The binder, a 122-residue nanobody, covered a mostly helical surface of a DUF4332 domain-containing protein from Cyanobacteriota. This surface combined a nonpolar patch of valine, leucine and tyrosine with polar and charged side chains, among them glutamine, glutamate, lysine and arginine.

Target sequence, which may be a single domain of the protein: MHYKPTPHRTNQPQRKGSAPARLKSANWLLSQLPGLSEPDQAKLRSLNITTTHQLLKTAWTATAREALATQLNLHLQHVQKWVALADLARVPSVGCQYNGLLLHAGVATVERLAQLQAGQLHRQILKLQVTMMQRPDLCPNAGEIAHWIQQAKLLVVYERQP

Starting nanobody sequence: QVQLQESGGGLVQAGGSLRLSCAASGTDFSINIVGWYRQAPGKERELVASIFSDGDTVYADSVKGRFTISRDNAKNTVYLQMNSLKPEDTAVYYCAVRSYSDSDYLDSYDYWGQGTQVTVSS

Backbone model:
Amino acid sequence: MHYKPTPHRTNQPQRKGSAPARLKSANWLLSQLPGLSEPDQAKLRSLNITTTHQLLKTAWTATAREALATQLNLHLQHVQKWVALADLARVPSVGCQYNGLLLHAGVATVERLAQLQAGQLHRQILKLQVTMMQRPDLCPNAGEIAHWIQQAKLLVVYERQP
Amino acid sequence: QVQLQESGGGLVQAGGSLRLSCAASGTDFSINIVGWYRQAPGKERELVASIFSDGDTVYADSVKGRFTISRDNAKNTVYLQMNSLKPEDTAVYYCAVRSYSDSDYLDSYDYWGQGTQVTVSS
């Protein structure tokens, strides 16, 4: 996007006195979620579950995940994986681009992401990208990972749902 | 069983200070996310301050510079120091913790205290 300069204050914007800007969970179509096959999407669609927020609302608790797995006649681990990916995708800087990488690195929830040290997570991801994926050029830099963690912290404290 | 007990609320004049405490049993505050929330009559509950296991904190803009959250891990207790109190800070203040289930890595619950009343008179 190209943007023309405007005569806005550039040094220190004046505080507006409004409520603080809160980070909002990102919501994705399930068709955008990695690792969710078209047959499984169709099963979820038959239950009117077409977005990551709808999936999370339906399957937020362990009991609800078990019920969904039984209803779909699927192994519980499939539902757990979908919910983990959907939860991680709530972080806008992670989204569907990095939720799979985080899950592969052993991070299954936004709450867990919010508790990690950026440097340690960066080293873990780099190791995975070098040794398992042979794509070190795809490793997010430490600044991007710190951004994920900061956004996760904001979501956890403002989104204490369900 | 997670149990949270808030204390330290009361009536205070505008410009005054209070310190709230939240002591816990059944959960370890040093490894969990702990926060203070408040609810004024007729309003939705809102974040006041939260502290993470790494010591990082988040504050609502309305309280930044006036309120400080801290943790004493030896006492499994979280504090909210409230300075320069204003009448708009009048609310019931709740301690909350998000705790994980050992049996399901995706499973977590928000636990809430009963709340403590803070009333700031003008």

In the starting complex, CDR2 and nearby framework residues lay over the target's Lys153 to Arg160, CDR1 and CDR2 met at the target's Gln115, and CDR3 reached the target's Glu111, Arg160, Ala62 and Arg65. At each step a script edited the baseline, the best design up to that point. All structures and outcomes described here were predicted by computer, and none was tested in the laboratory.

## Step 1: Phe52Tyr

Phe52Tyr added a hydroxyl to a CDR2 ring that rested against the target's Lys153 and Val157. Predicted affinity fell sharply, and the starting design remained the baseline. The variant could not be placed on the target with confidence, so its contacts were unknown. A polar hydroxyl may have been costly to bury beside a valine and the hydrocarbon stem of a lysine.

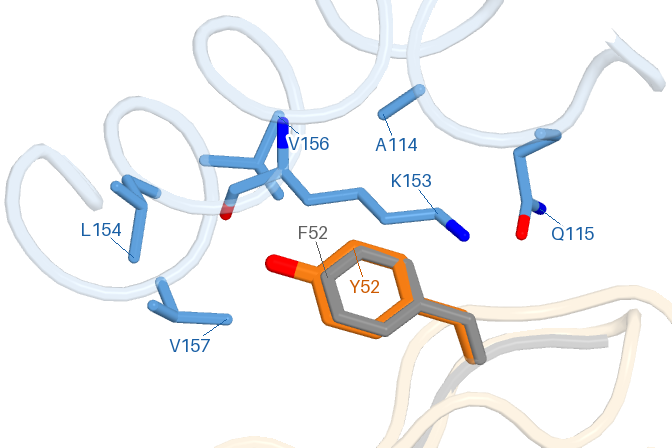
Phe52Tyr laid onto the baseline pose, with the old side chain in gray, the new one in orange and target residues, including Lys153 and Val157, in blue. Throughout, dashed lines are the polar contacts of just the one model drawn; the text goes by what most predictions agree on, which may be fewer bonds.

## Step 2: Asp54Trp and Leu106Ile

Asp54Trp replaced a CDR2 aspartate that formed a salt bridge with the target's Lys153, while Leu106Ile reshaped a CDR3 side chain touching the target's Val83. The pair brought a large predicted loss and was dropped. No reliable binding arrangement emerged. Tryptophan cannot form the salt bridge, which offered a likely explanation, although the branching of isoleucine close to the backbone could also have contributed.

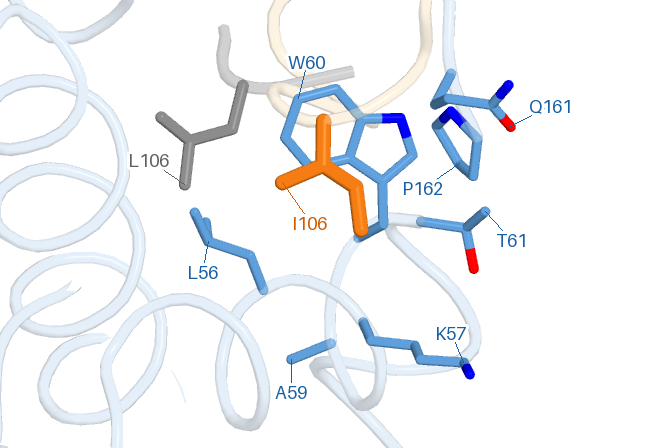
Leu106Ile laid onto the baseline pose, shown with target residues including Ala59, Trp60 and Thr61.

## Step 3: Ser53Ala and Tyr100Trp

Ser53Ala trimmed a CDR2 serine whose backbone and side chain hydrogen-bonded to the target's Gln115. Tyr100Trp enlarged a CDR3 ring lying against the target's Glu111. The predicted effect was negative, and the baseline stood. The variant's position on the target was uncertain. Either the missing serine hydroxyl or the bulkier ring could have been responsible.

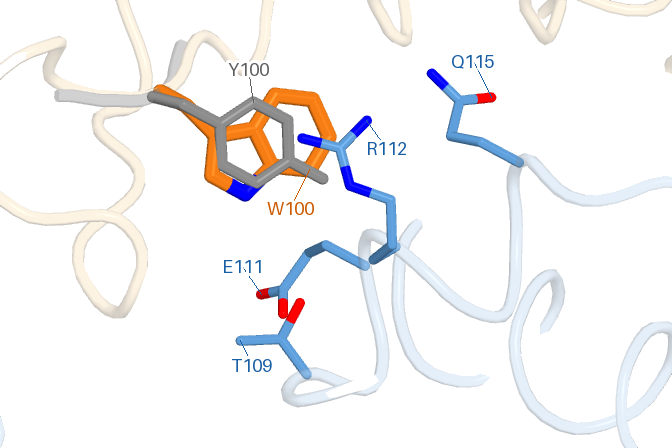
Tyr100Trp with the target's Thr109, Glu111, Arg112 and Gln115.

## Step 4: Ser53Ile

Ser53Ile, made alone, exchanged the serine bonded to the target's Gln115 for a larger, nonpolar residue. Predicted affinity fell, so the edit was set aside. The modelled complex was too doubtful to show new contacts. Neither isoleucine nor alanine can make a side-chain hydrogen bond, and the two steps were consistent with a need for the serine hydroxyl beside the glutamine amide.

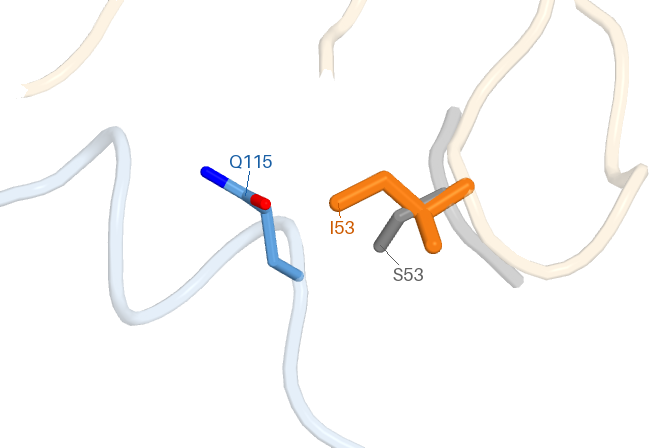
Ser53Ile with the target's Gln115.

## Step 5: Arg98Glu and Tyr105Phe

Arg98Glu reversed the charge of a CDR3 residue that formed a salt bridge with the target's Glu111 and lay against the like-charged target Arg160. Tyr105Phe took the hydroxyl from a CDR3 ring touching the target's Ala108. A large predicted loss followed, and neither edit was kept. The variant had no dependable placement. Repulsion from the target's Glu111 may have outweighed any attraction to its Arg160, but the two edits were not separated.

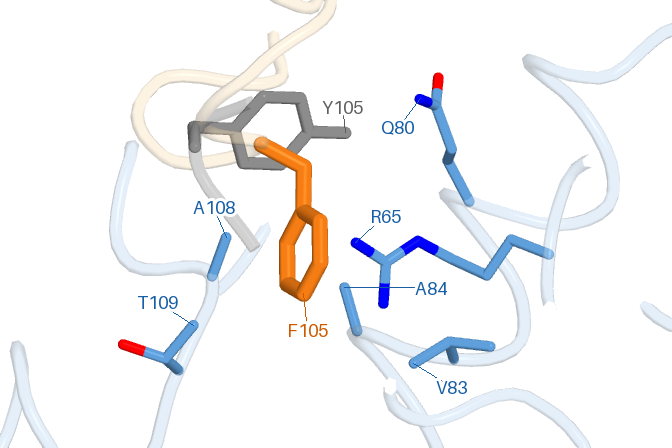
Tyr105Phe with target residues including Val83, Ala108 and Thr109.

## Step 6: Ser50Asp and Asp104Arg

Ser50Asp put a charge at a CDR2 position touching the target's Val157. Asp104Arg reversed the charge of a CDR3 residue salt-bridged to the target's Arg65. Together they lowered predicted affinity and were discarded. New contacts could not be assigned. Each edit had a plausible cost, one placing a carboxylate against a nonpolar side chain and the other setting two arginines face to face.

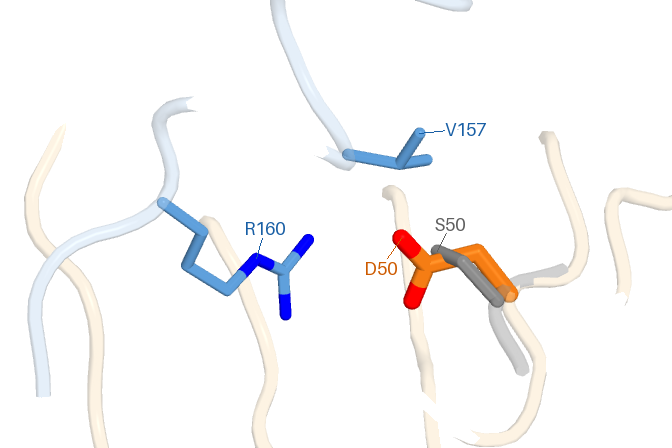
Ser50Asp with the target's Val157 and Arg160.

## Step 7: Arg98Trp and Ser108Phe

Arg98Trp and Ser108Phe introduced aromatic rings at two CDR3 positions that engaged the target's Glu111, the arginine by a salt bridge and the serine by a hydrogen bond. The predicted effect was strongly negative, leaving the baseline unchanged. How the variant would sit was unresolved. The rings may have crowded the glutamate while depriving it of its polar partners.

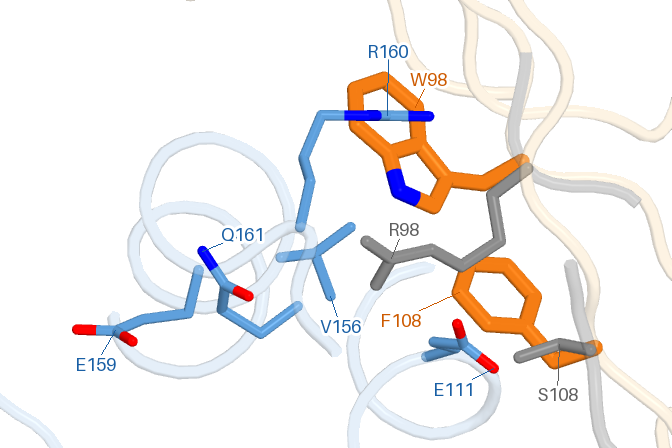
Arg98Trp and Ser108Phe laid onto the baseline pose, with target residues including Glu111, Val156 and Arg160.

## Step 8: Asp54Tyr

Asp54Tyr, a single edit, replaced the CDR2 carboxylate paired with the target's Lys153. Predicted affinity fell steeply, and the aspartate was retained. Although no trustworthy complex was obtained, the result showed that a change here could cause a large loss by itself. As with tryptophan, the likely cause was the missing negative charge, the added bulk, or both.

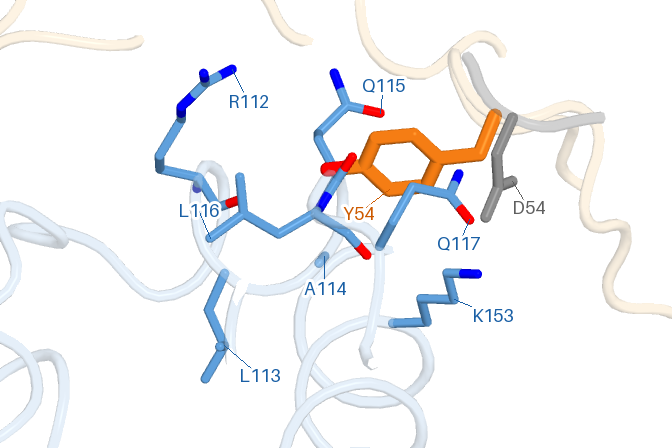
Asp54Tyr laid onto the baseline pose, with target residues including Gln115, Gln117 and Lys153.

## Step 9: Phe52Tyr and Asp110Glu

Phe52Tyr again altered the ring over the target's Lys153 and Val157. It came with Asp110Glu, which lengthened a CDR3 side chain salt-bridged to the target's Arg160. The result was a large predicted loss, and both edits were left behind. The binding geometry was again uncertain. Because Phe52Tyr alone had produced a large loss, this step revealed little about glutamate at binder position 110, except that it gave no rescue.

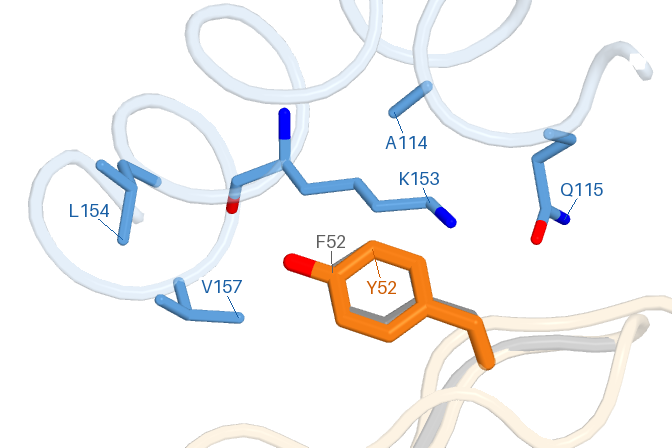
Phe52Tyr laid onto the baseline pose, with target residues including Ala114, Lys153 and Val157.

## Step 10: Arg98Tyr and Tyr100Arg

Arg98Tyr and Tyr100Arg swapped two CDR3 side chains. The arginine had paired with the target's Glu111 while lying close to its Arg160, and the tyrosine had rested on the same glutamate. Predicted affinity rose, and the variant became the baseline.

The binder's Tyr98 lay against the target's Glu111, Val156 and Arg160 and hydrogen-bonded to the backbone of that arginine, while the binder's Arg100 took over the salt bridge. Elsewhere, binder Ile33 gained contact with target Glu111, and binder Leu106 lost contact with target Val83. The swap plausibly preserved a positive partner for the glutamate while easing repulsion from the target's Arg160, though neither edit could be credited alone.

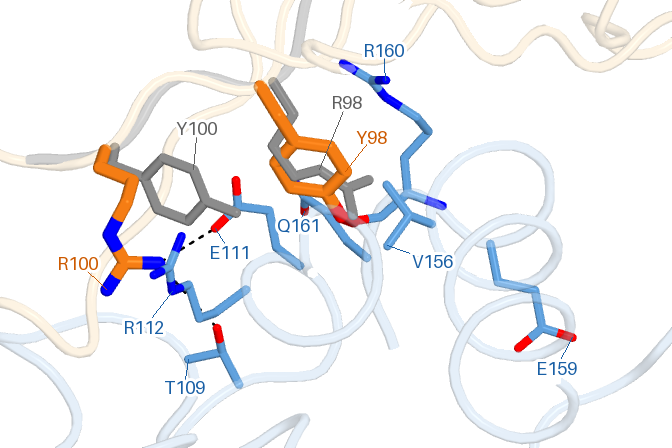
Arg98Tyr and Tyr100Arg with target residues including Glu111, Val156 and Arg160.

## Step 11: Phe52His and Val58Ala

Phe52His placed a smaller, polar ring at the CDR2 position covering the target's Lys153 and Val157. Val58Ala shortened another CDR2 side chain, which touched the target's Leu154 and Val157. Predicted affinity fell far below that of the new baseline, and the pair was rejected. The prediction did not settle on a credible complex. Both edits removed nonpolar surface and probably left the patch around the target's Val157 less well covered.

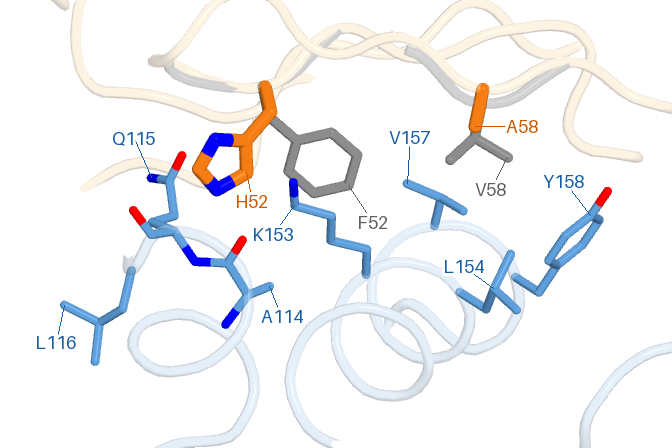
Phe52His and Val58Ala laid onto the baseline pose, with target residues including Lys153, Leu154 and Val157.

## Step 12: Ser99Lys

Ser99Lys added a long, positively charged side chain at a CDR3 position that had no consistent contact with the target. The predicted effect was positive, and the edit joined the baseline. The lysine made no lasting contact either, so the contacts did not explain the gain. An indirect influence on loop shape or overall charge was possible.

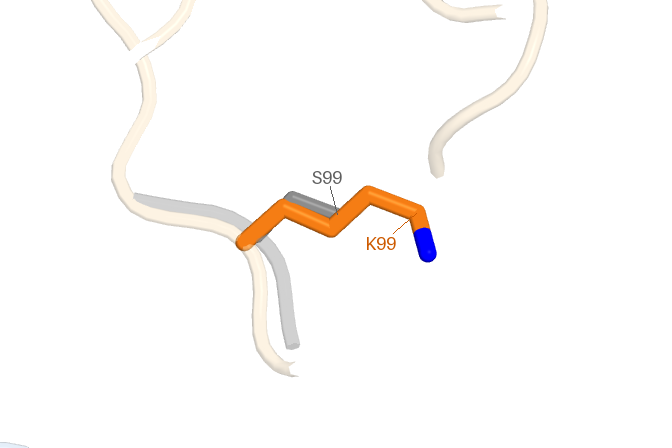
Ser99Lys, with no target residue near enough to be drawn.

## Step 13: Phe52Trp

Phe52Trp enlarged the CDR2 ring that lay on the target's Lys153 and Val157. It caused a large predicted loss and was not carried forward. The tryptophan's contacts could not be established. With tyrosine and tryptophan each unfavorable alone, and histidine unfavorable in a pair, this site appeared to suit a wholly nonpolar ring of phenylalanine's size.

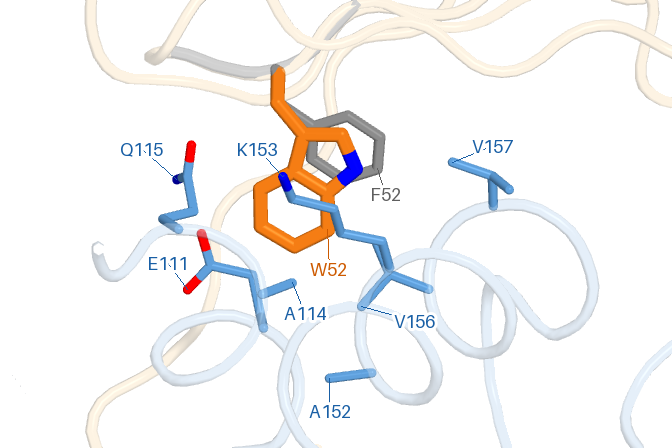
Phe52Trp laid onto the baseline pose, with target residues including Ala114, Lys153, Val156 and Val157.

## Step 14: Ile31Leu and Tyr98Arg

Ile31Leu changed a CDR1 residue whose backbone hydrogen-bonded to the target's Gln115. Tyr98Arg restored the original arginine in place of the ring touching the target's Glu111, Val156 and Arg160. The pair gave a predicted gain, and both edits entered the baseline.

The binder's Leu31 only grazed the glutamine. Its Arg98 lay against the target's Glu111 and Arg160 and hydrogen-bonded to the backbone of the target's Val156, without regaining its original salt bridge. Binder Asp104 also gained contact with target Ala62. The like-charge approach to the target's Arg160 had returned, so relief of that repulsion was at most a partial explanation for step 10. Arginine may have fitted differently with Lys99 and Arg100 now in the loop, but the contacts did not reveal which edit produced the gain.

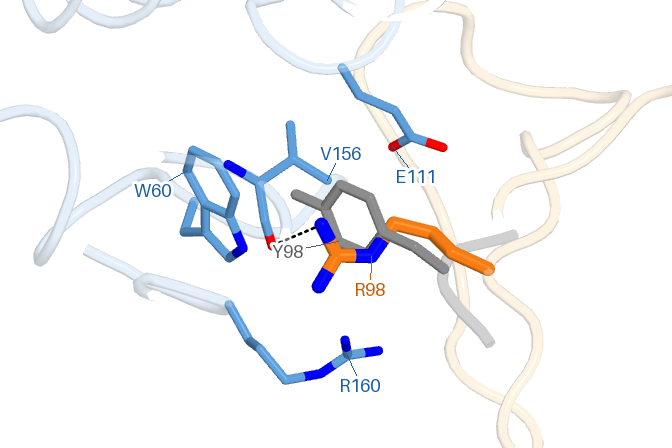
Tyr98Arg with the target's Trp60, Glu111, Val156 and Arg160.

## Step 15: Ser50Gly and Arg100Ile

Ser50Gly removed a CDR2 side chain touching the target's Val157. Arg100Ile replaced a CDR3 arginine that by then only brushed the target's Glu111 and Arg112. Predicted affinity fell sharply, and the baseline was kept.

The binder's Gly50 had no persistent target contact, while its Ile100 rested against the target's Glu111. Contacts of binder Asp104 with target Ala62 and of binder Leu106 with target Ala84 disappeared. The loss may have reflected a gap over the valine, a nonpolar residue replacing a positive one beside the glutamate, or both.

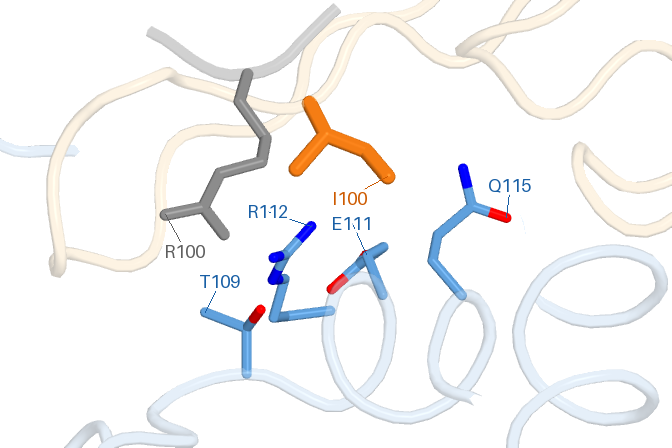
Arg100Ile with the target's Thr109, Glu111, Arg112 and Gln115.

## The final design

The best design was the baseline set in step 14. It differed from the start by Ile31Leu, Ser99Lys and Tyr100Arg, with position 98 back at arginine. Its predicted gain over the starting nanobody was large, and its interface was modelled with confidence.

Final nanobody sequence: QVQLQESGGGLVQAGGSLRLSCAASGTDFSLNIVGWYRQAPGKERELVASIFSDGDTVYADSVKGRFTISRDNAKNTVYLQMNSLKPEDTAVYYCAVRKRSDSDYLDSYDYWGQGTQVTVSS

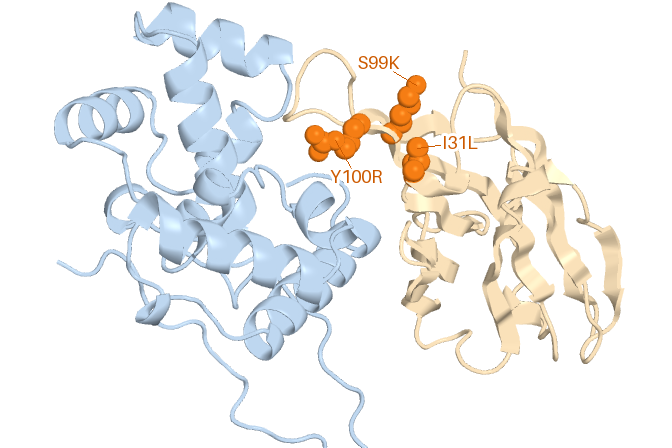
The whole final complex, with the target in pale blue, the binder in pale orange and the side chains changed by Ile31Leu, Ser99Lys and Tyr100Arg as orange spheres.

## What the predictions favored

The predictions favored close, largely nonpolar cover of the target's Val157, supplied by the binder's Leu47, Phe52 and Val58 alongside a small, neutral Ser50. Next to this patch they favored a serine at binder position 53 to hydrogen-bond with the target's Gln115, and an aspartate at 54 that shared the target's Lys153 with binder Asp56. Every variant with a CDR2 edit lost predicted affinity, and single edits traced such losses to positions 52, 53 and 54.

In CDR3, the favored design matched the target's charges. Binder Asp104 and Asp107 paired with target Arg65, binder Asp110 paired with target Arg160, and binder Ser108 hydrogen-bonded to target Glu111, although none of these was edited alone. Positive side chains at binder positions 99 and 100 accompanied the predicted gains despite little direct contact in the final complex, and position 98 accepted arginine or tyrosine.

The predictions argued most clearly against a larger or more polar ring at binder position 52, a nonpolar residue at 53 and an aromatic residue at 54. On the weaker evidence of paired edits, they also disfavored shrinking or charging the side chains over the target's Val157, placing an arginine opposite its Arg65, and presenting acidic or bulky nonpolar side chains to its Glu111.